# Editing a minibinder against a class I glutamine amidotransferase

The target is a class I glutamine amidotransferase.

Target sequence: MPMETKCVVVDNYDSFTYNLVHLIKEIGADVTVVRNDGFRLEELAAFDRIVLSPGPGIPSEAGLLEEVIRHYAGVRPILGVCLGHQAIAEVFGARLSNLPDVFHGVSTAVKRLADTPLFAGLPERFPVGRYHSWIVERESMPDCLEITAESCEGLVMALHHRTYNIHGIQFHPESVLTPDGKRIMANWLNI

Starting binder sequence: MSERERRLREREEALEILEDFFENYREFKGGKEEFKGADEILRMAEEGYSVEEIIEVLADLAEENRGDPEFQSFIFALMELLMRILQ

Structure prediction before any mutation:
Amino acid sequence: MPMETKCVVVDNYDSFTYNLVHLIKEIGADVTVVRNDGFRLEELAAFDRIVLSPGPGIPSEAGLLEEVIRHYAGVRPILGVCLGHQAIAEVFGARLSNLPDVFHGVSTAVKRLADTPLFAGLPERFPVGRYHSWIVERESMPDCLEITAESCEGLVMALHHRTYNIHGIQFHPESVLTPDGKRIMANWLNI
Amino acid sequence: MSERERRLREREEALEILEDFFENYREFKGGKEEFKGADEILRMAEEGYSVEEIIEVLADLAEENRGDPEFQSFIFALMELLMRILQ
Repeated sequence: MPMETKCVVVDNYDSFTYNLVHLIKEIGADVTVVRNDGFRLEELAAFDRIVLSPGPGIPSEAGLLEEVIRHYAGVRPILGVCLGHQAIAEVFGARLSNLPDVFHGVSTAVKRLADTPLFAGLPERFPVGRYHSWIVERESMPDCLEITAESCEGLVMALHHRTYNIHGIQFHPESVLTPDGKRIMANWLNI
Repeated sequence: MSERERRLREREEALEILEDFFENYREFKGGKEEFKGADEILRMAEEGYSVEEIIEVLADLAEENRGDPEFQSFIFALMELLMRILQ
């Protein structure tokens, strides 16, 4: 019998981390949670896949968040959600900017751009829940990252690394405002 | 599925979510603080209040705690988990 996939969620002290954990467990993966400042980097090698949670503030202030990405890039599959997505972008050389308006639980459509298995089976446009005041600056995107989804106003909403199994989504798959969130997470678990 | 079977399923799912959520909240607070109202909310689920009624109580709790944005965020997170039961 195949063994259950072992996921570790690096929790950036997000009040919604359990919602994300619950979603991953619903799909059938085994989930362990570590706080972003409560583990040693090498301990994550015991897991098959790494999820980087949402969280407050900016990535450089989120404990070991960015170090996890640097250490495990090309070694383990990584999915970054919201703050985690921003951390992936920043580690690979993109810049973040603060939005003039904050998204406080808003449902908006995103449009797929580059093909990615992450969005397999989804329509060209699909609704997502947004809870953020920071965004990755599109013009600062390094060559090693590719934009896989954008908002209607052209903001970066998803990305992946062209070589490594690393994906980022600015929106929240665990939110009721993201009806396709379970499919997206299930897709990621099979990449 | 009958309405009675749906309500029983929803109740069982709600109790599991509530218990796990309150334990995770306690861990987030370093074991030193309980989610305010946890015992009453659990009692409501055990006594057969609907998921909708529990969400309404949580909404009231969020309003009562406007001065504590962190706690409000946890209330909203719990409300979202419970709303998924109703989908």

All structures and effects on binding described here are computed, not measured.

## F28V

Should the binder carry F28V, its predicted affinity for the target will rise. Phe28, on binder helix 1, rests against target Tyr13, whereas the smaller valine only grazes target Arg35. These contacts do not explain the gain. The design replaces the starting sequence as the incumbent, the best so far and the basis for further edits.

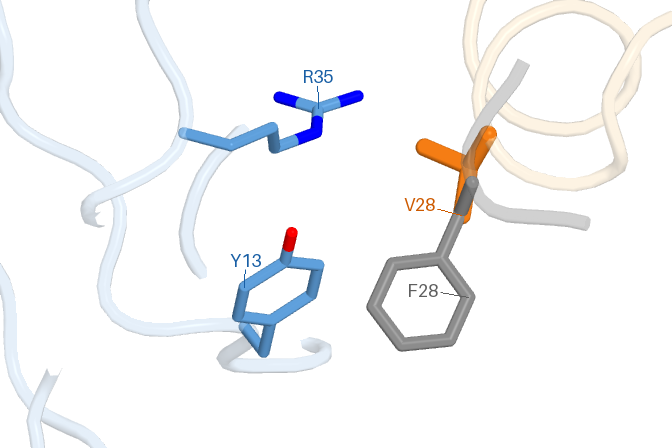
F28V, with the old side chain in gray, the new one in orange, and target Tyr13 and Arg35 in blue. Only one of the repeated predictions is pictured each time, with dashes for its possible hydrogen bonds; the text follows the consensus of the predictions, so the two can differ.

## D20E+E80D

In the event of D20E+E80D, affinity is predicted to increase. On binder helix 1, Glu20 keeps the packing against target Tyr18 and hydrogen-bonds to it. On helix 4, the shorter Asp80 retains contacts with target Phe16, Tyr131 and Val176 while adding hydrogen bonds to target Ser175 and the Val176 backbone. Both edits preserve charge, so the benefit may lie in better-placed carboxylates, though neither can be credited alone. Both are carried forward.

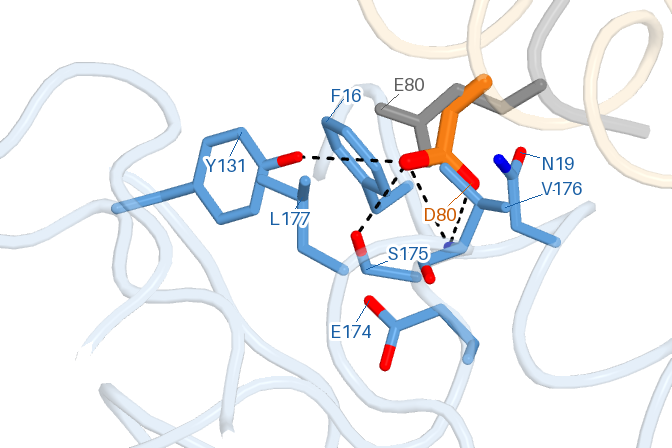
E80D among target residues including Phe16, Tyr131, Ser175 and Val176.

## F74V

Predicted binding after F74V is far worse than that of the incumbent. Phe74, on binder helix 4, lies against target Ser15, and with valine the complex cannot be modelled reliably. A small, β-branched side chain probably cannot replace the ring's packing. The binder keeps Phe74.

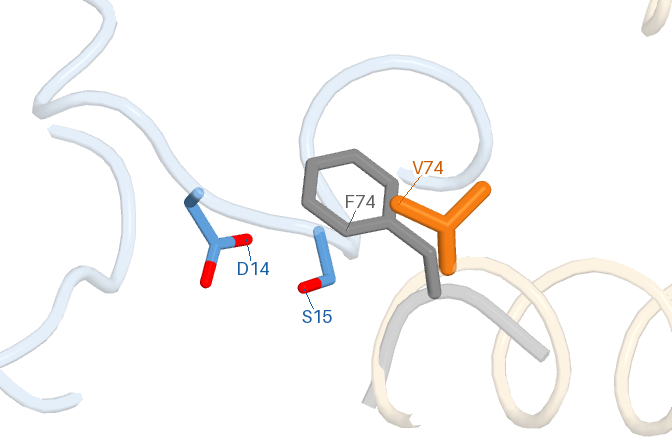
F74V beside target Asp14 and Ser15.

## A77Y

One would expect the A77Y design to bind far more weakly than the incumbent. Ala77, on binder helix 4, sits against target Ser15 and Phe16, and its backbone hydrogen-bonds to target Asn19. Tyrosine yields no dependable bound arrangement, suggesting that this close approach leaves no room for a ring. The edit is dropped.

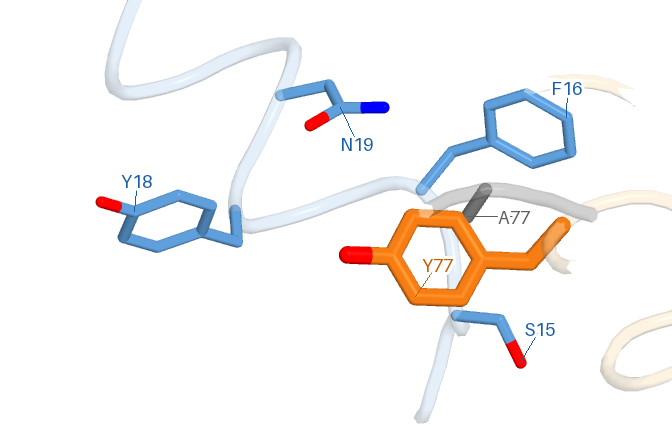
A77Y with target Ser15, Phe16, Tyr18 and Asn19.

## N24F+V28F

Should the binder carry N24F+V28F, its computed affinity will rise. On binder helix 1, Phe24 covers target Thr17 as well as the Tyr18 that asparagine touched, and the restored Phe28 again meets target Tyr13. The backbone of binder Glu27 gains a hydrogen bond to target Arg35, while binder Asp80 loses its bond to target Tyr131. Broader aromatic packing may account for the gain, but the two contributions are not separated. This design becomes the incumbent.

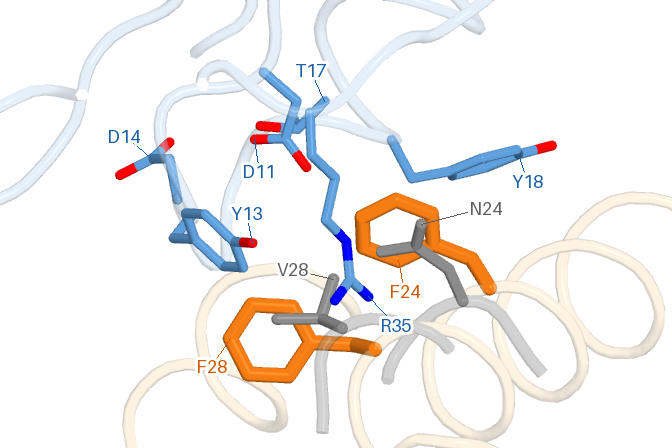
N24F+V28F near target residues including Tyr13, Thr17, Tyr18 and Arg35.

## A59Q

With A59Q, modelled affinity for the target increases. Position 59 lies on binder helix 3, where neither alanine nor glutamine makes lasting contact with the target, so the interface offers no explanation. The incumbent takes on Gln59.

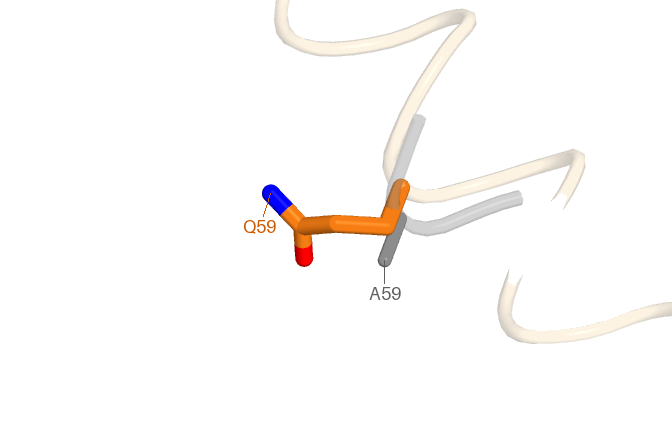
A59Q, with no target residue near enough to be drawn.

## F21Y+A77G

Binding after F21Y+A77G is predicted to be far worse than the incumbent's. Tyr21, on binder helix 1, leans on target Tyr18 as phenylalanine does. Binder Gly77 keeps the backbone hydrogen bond to target Asn19 but loses the packing against target Phe16, and binder Phe24 parts from target Thr17. Glycine may leave a gap and loosen the helix, although this pair alone cannot assign the loss. The incumbent stands.

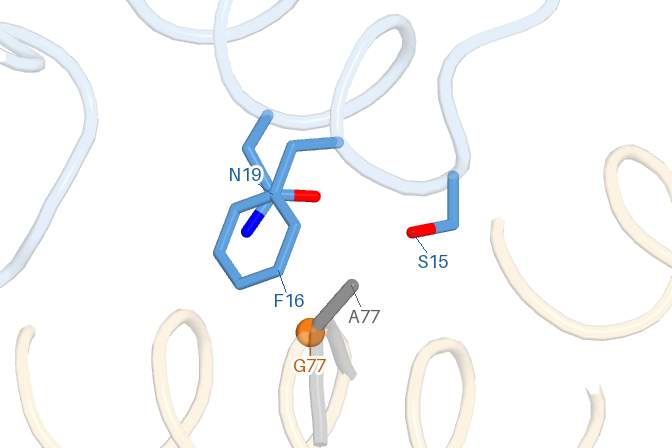
A77G with target Ser15, Phe16 and Asn19.

## N65Y+M79I

One would expect the N65Y+M79I design to bind about as tightly as the incumbent. Binder positions 65, on helix 3, and 79, on helix 4, have no persistent contact with the target before or after the edits, which fits the neutral result. Neither edit is kept.

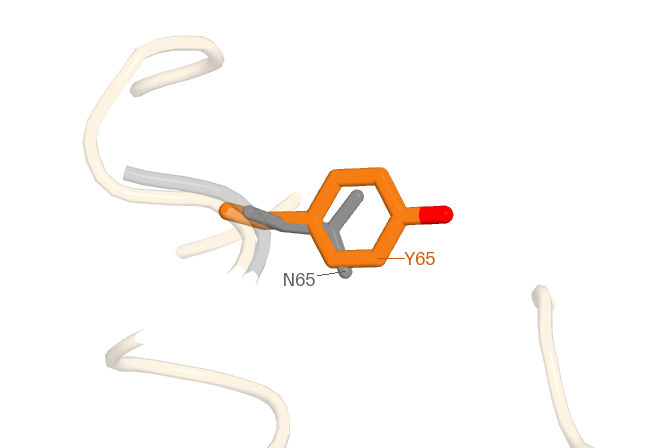
N65Y, with no target residue close enough to show.

## S73K

Should the binder carry S73K, its predicted affinity will fall. At this site on binder helix 4, serine and lysine alike only brush target Ser15 and Phe16, so the contacts leave the loss unexplained. A long, charged side chain may be awkward at the rim of the interface. The binder retains Ser73.

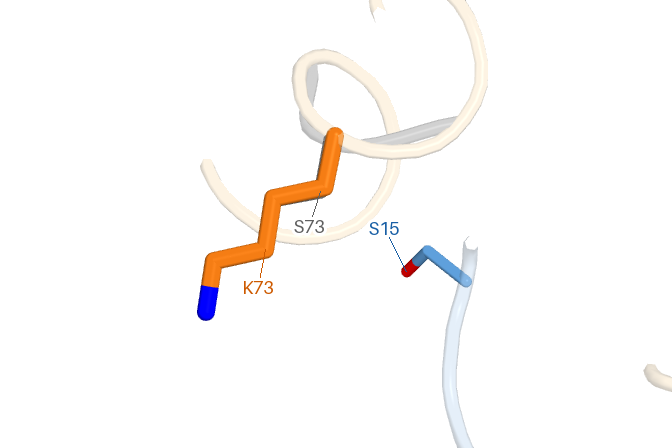
S73K beside target Ser15.

## M79I

In the event of M79I alone, computed affinity stays roughly put. Neither side chain at this helix 4 position steadily engages the target. Binder Glu13 no longer lies near the like-charged target Glu26, but no clear benefit follows. The incumbent is unchanged.

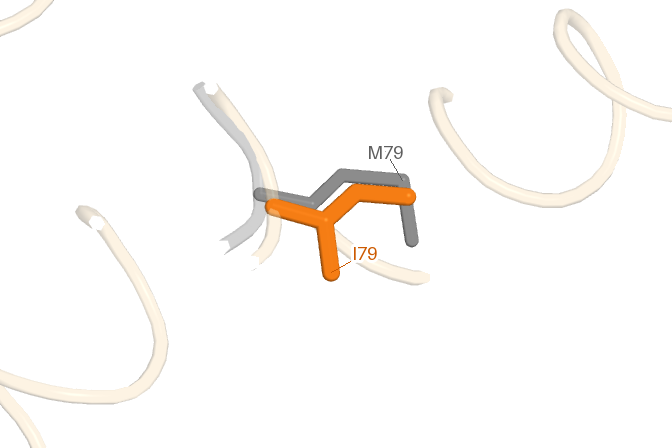
M79I, with no target residue within drawing range.

## F21I+F76W

Modelled binding after F21I+F76W is far worse than that of the incumbent. Binder Ile21 still contacts target Tyr18, and Trp76, on binder helix 4, skims target Phe16 just as phenylalanine does. The contacts reveal no cause; the lost ring at 21, the added bulk at 76, or both could be responsible. Both edits are discarded.

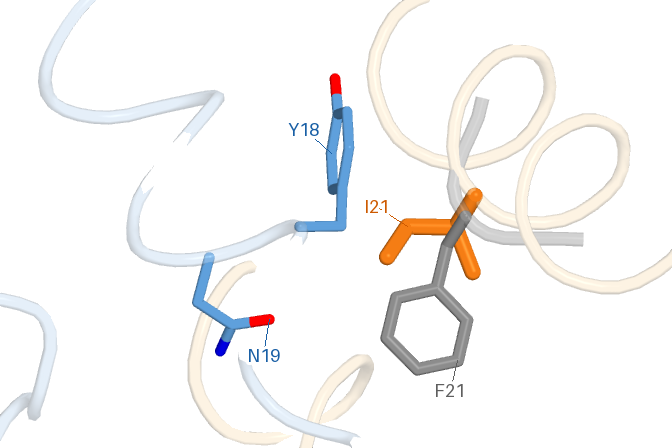
F21I with target Tyr18 and Asn19.

## F28W

One would expect the F28W design to hold the target about as tightly as the incumbent does. Binder Trp28 packs against target Tyr13 and Arg35, like phenylalanine, and adds a backbone hydrogen bond to that arginine. The site appears to accept a larger ring without rewarding it, and the binder keeps Phe28.

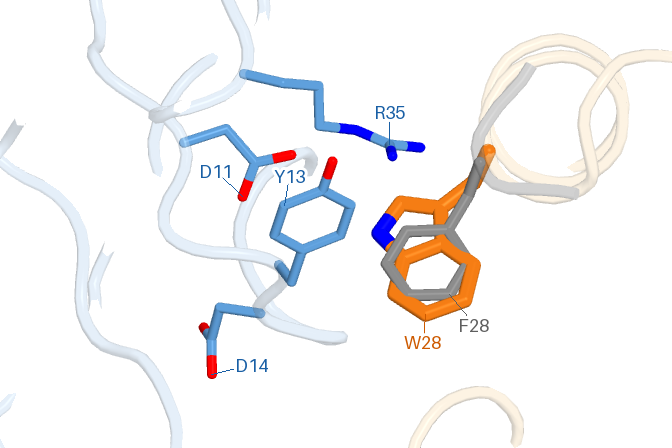
F28W with target Asp11, Tyr13, Asp14 and Arg35.

## F21Y

Should the binder carry F21Y alone, its affinity is predicted to rise. Binder Tyr21 preserves the packing against target Tyr18 and adds a hydrogen bond, presumably through its hydroxyl, to the backbone of target Ser15. Binder Phe24, Ser73 and Ala77 also gain contacts with that serine, while binder Ile17 leaves target His22. This design becomes the incumbent, and it points to glycine as the source of the loss in F21Y+A77G.

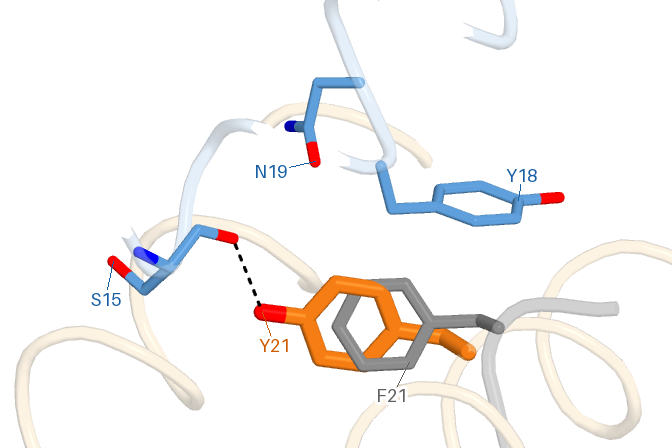
F21Y with target Ser15, Tyr18 and Asn19.

## F28K

In the event of F28K, affinity is expected to decrease sharply. Binder Lys28 forms a salt bridge with target Asp11 and a hydrogen bond to the backbone of target Asp14, but gives up the packing against target Tyr13. Valine also lacked that packing and fared well in an earlier design, so the likelier problem is the cost of drawing a charged group out of water. The edit is dropped.

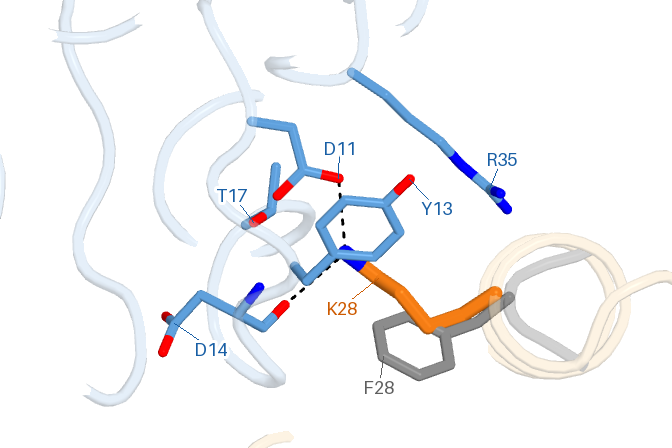
F28K near target residues including Asp11, Tyr13 and Asp14.

## F76L

Predicted binding after F76L is on par with that of the incumbent. Either side chain at binder position 76 makes only glancing contact with target Phe16, suggesting that the ring contributes little. The edit is not carried forward.

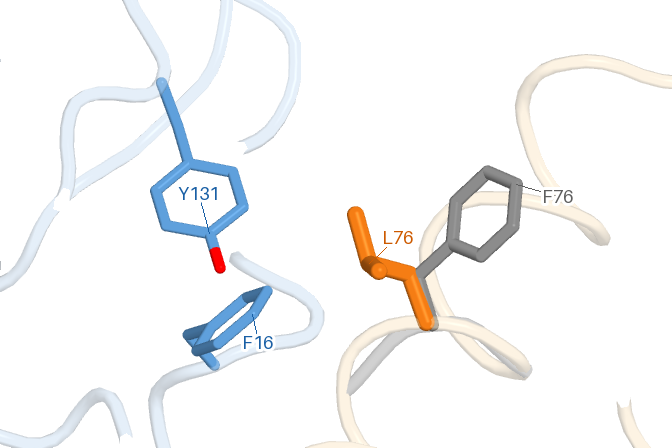
F76L with target Phe16 and Tyr131.

## F74I

One would expect the F74I design to bind far more weakly than the incumbent. Binder Ile74 scarcely reaches target Ser15, and binder Tyr21, Phe24 and Ser73 each lose an interaction with it. New packing elsewhere, against target His22 and Arg35, does not compensate. As with valine, a β-branched side chain seems unable to support this region, and the binder keeps Phe74.

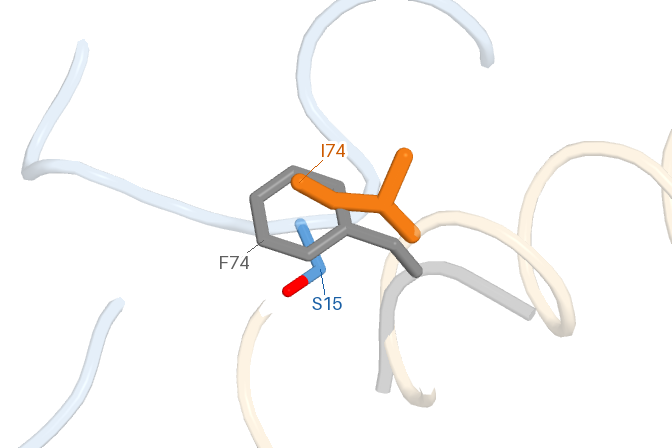
F74I beside target Ser15.

## F28I+F76P

Should the binder carry F28I+F76P, its modelled affinity will fall. Binder Ile28 still meets target Tyr13, and binder Pro76 remains marginal to target Phe16, but binder Ser73 loses a hydrogen bond to target Ser15. Proline lacks a backbone NH and may distort helix 4, though its effect is not isolated. Neither edit is adopted.

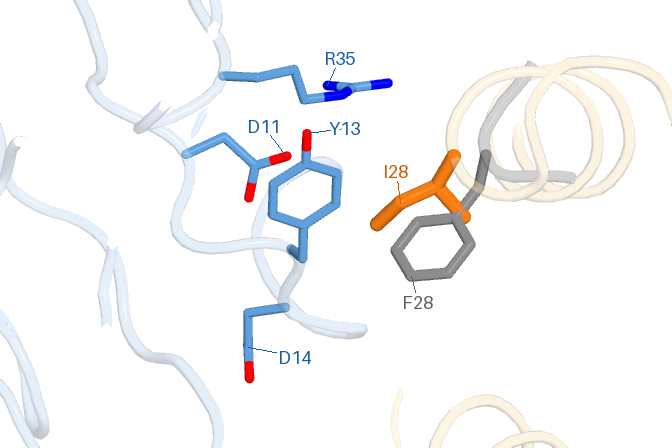
F28I with target Asp11, Tyr13, Asp14 and Arg35.

## R84I

With R84I, predicted affinity stays about where it is. Ile84, on binder helix 4, keeps arginine's packing against target Val176 but forfeits its salt bridge to target Glu26. That charge pair appears dispensable, and the incumbent stands.

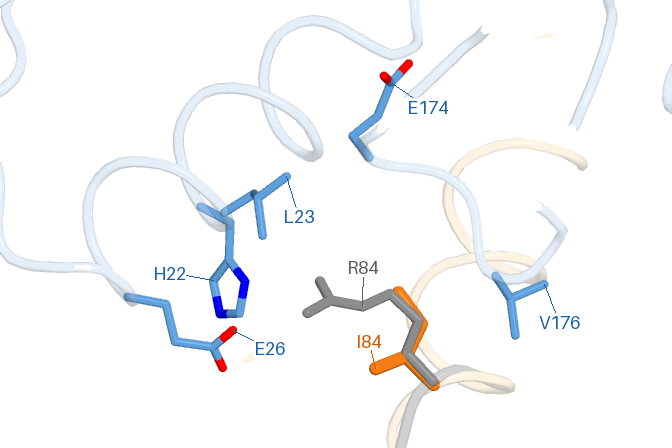
R84I near target residues including His22, Glu26 and Val176.

## What the target wants from a binder

The best design carries D20E+F21Y+N24F+A59Q+E80D and is predicted to bind far better than the starting sequence, with a confidently modelled interface.

Final binder sequence: MSERERRLREREEALEILEEYFEFYREFKGGKEEFKGADEILRMAEEGYSVEEIIEVLQDLAEENRGDPEFQSFIFALMDLLMRILQ

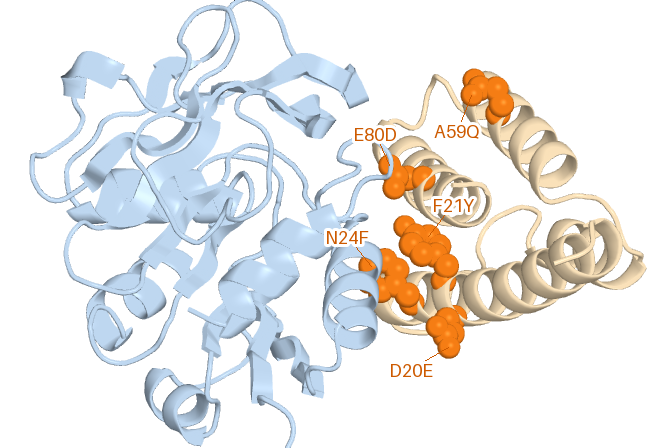
The final complex, with the target in pale blue, the binder in pale orange and side chains that differ from the start as orange spheres.

On binder helix 1, the predictions favor Tyr21, which both packs against target Tyr18 and hydrogen-bonds to the target Ser15 backbone. They also favor binder Glu20 and Phe24 around the same target tyrosine, although each was tested only in a pair. Binder position 28, near target Tyr13, accepts nonpolar side chains of several sizes.

On binder helix 4, they favor a phenylalanine ring at 74 against target Ser15 and a compact alanine at 77 against target Ser15 and Phe16. Aspartate at 80, also tested only in a pair, supplies hydrogen bonds to target Ser175 and Val176. Binder positions 76, 79 and 84 tolerate the leucine or isoleucine tried there, and binder Gln59 is favored for reasons the contacts do not show.

The predictions argue against β-branched residues at binder position 74, tyrosine or glycine at 77, and lysine at 28 or 73. Overall, they favor snug packing and well-placed hydrogen bonds around target Ser15 and Tyr18 over salt bridges.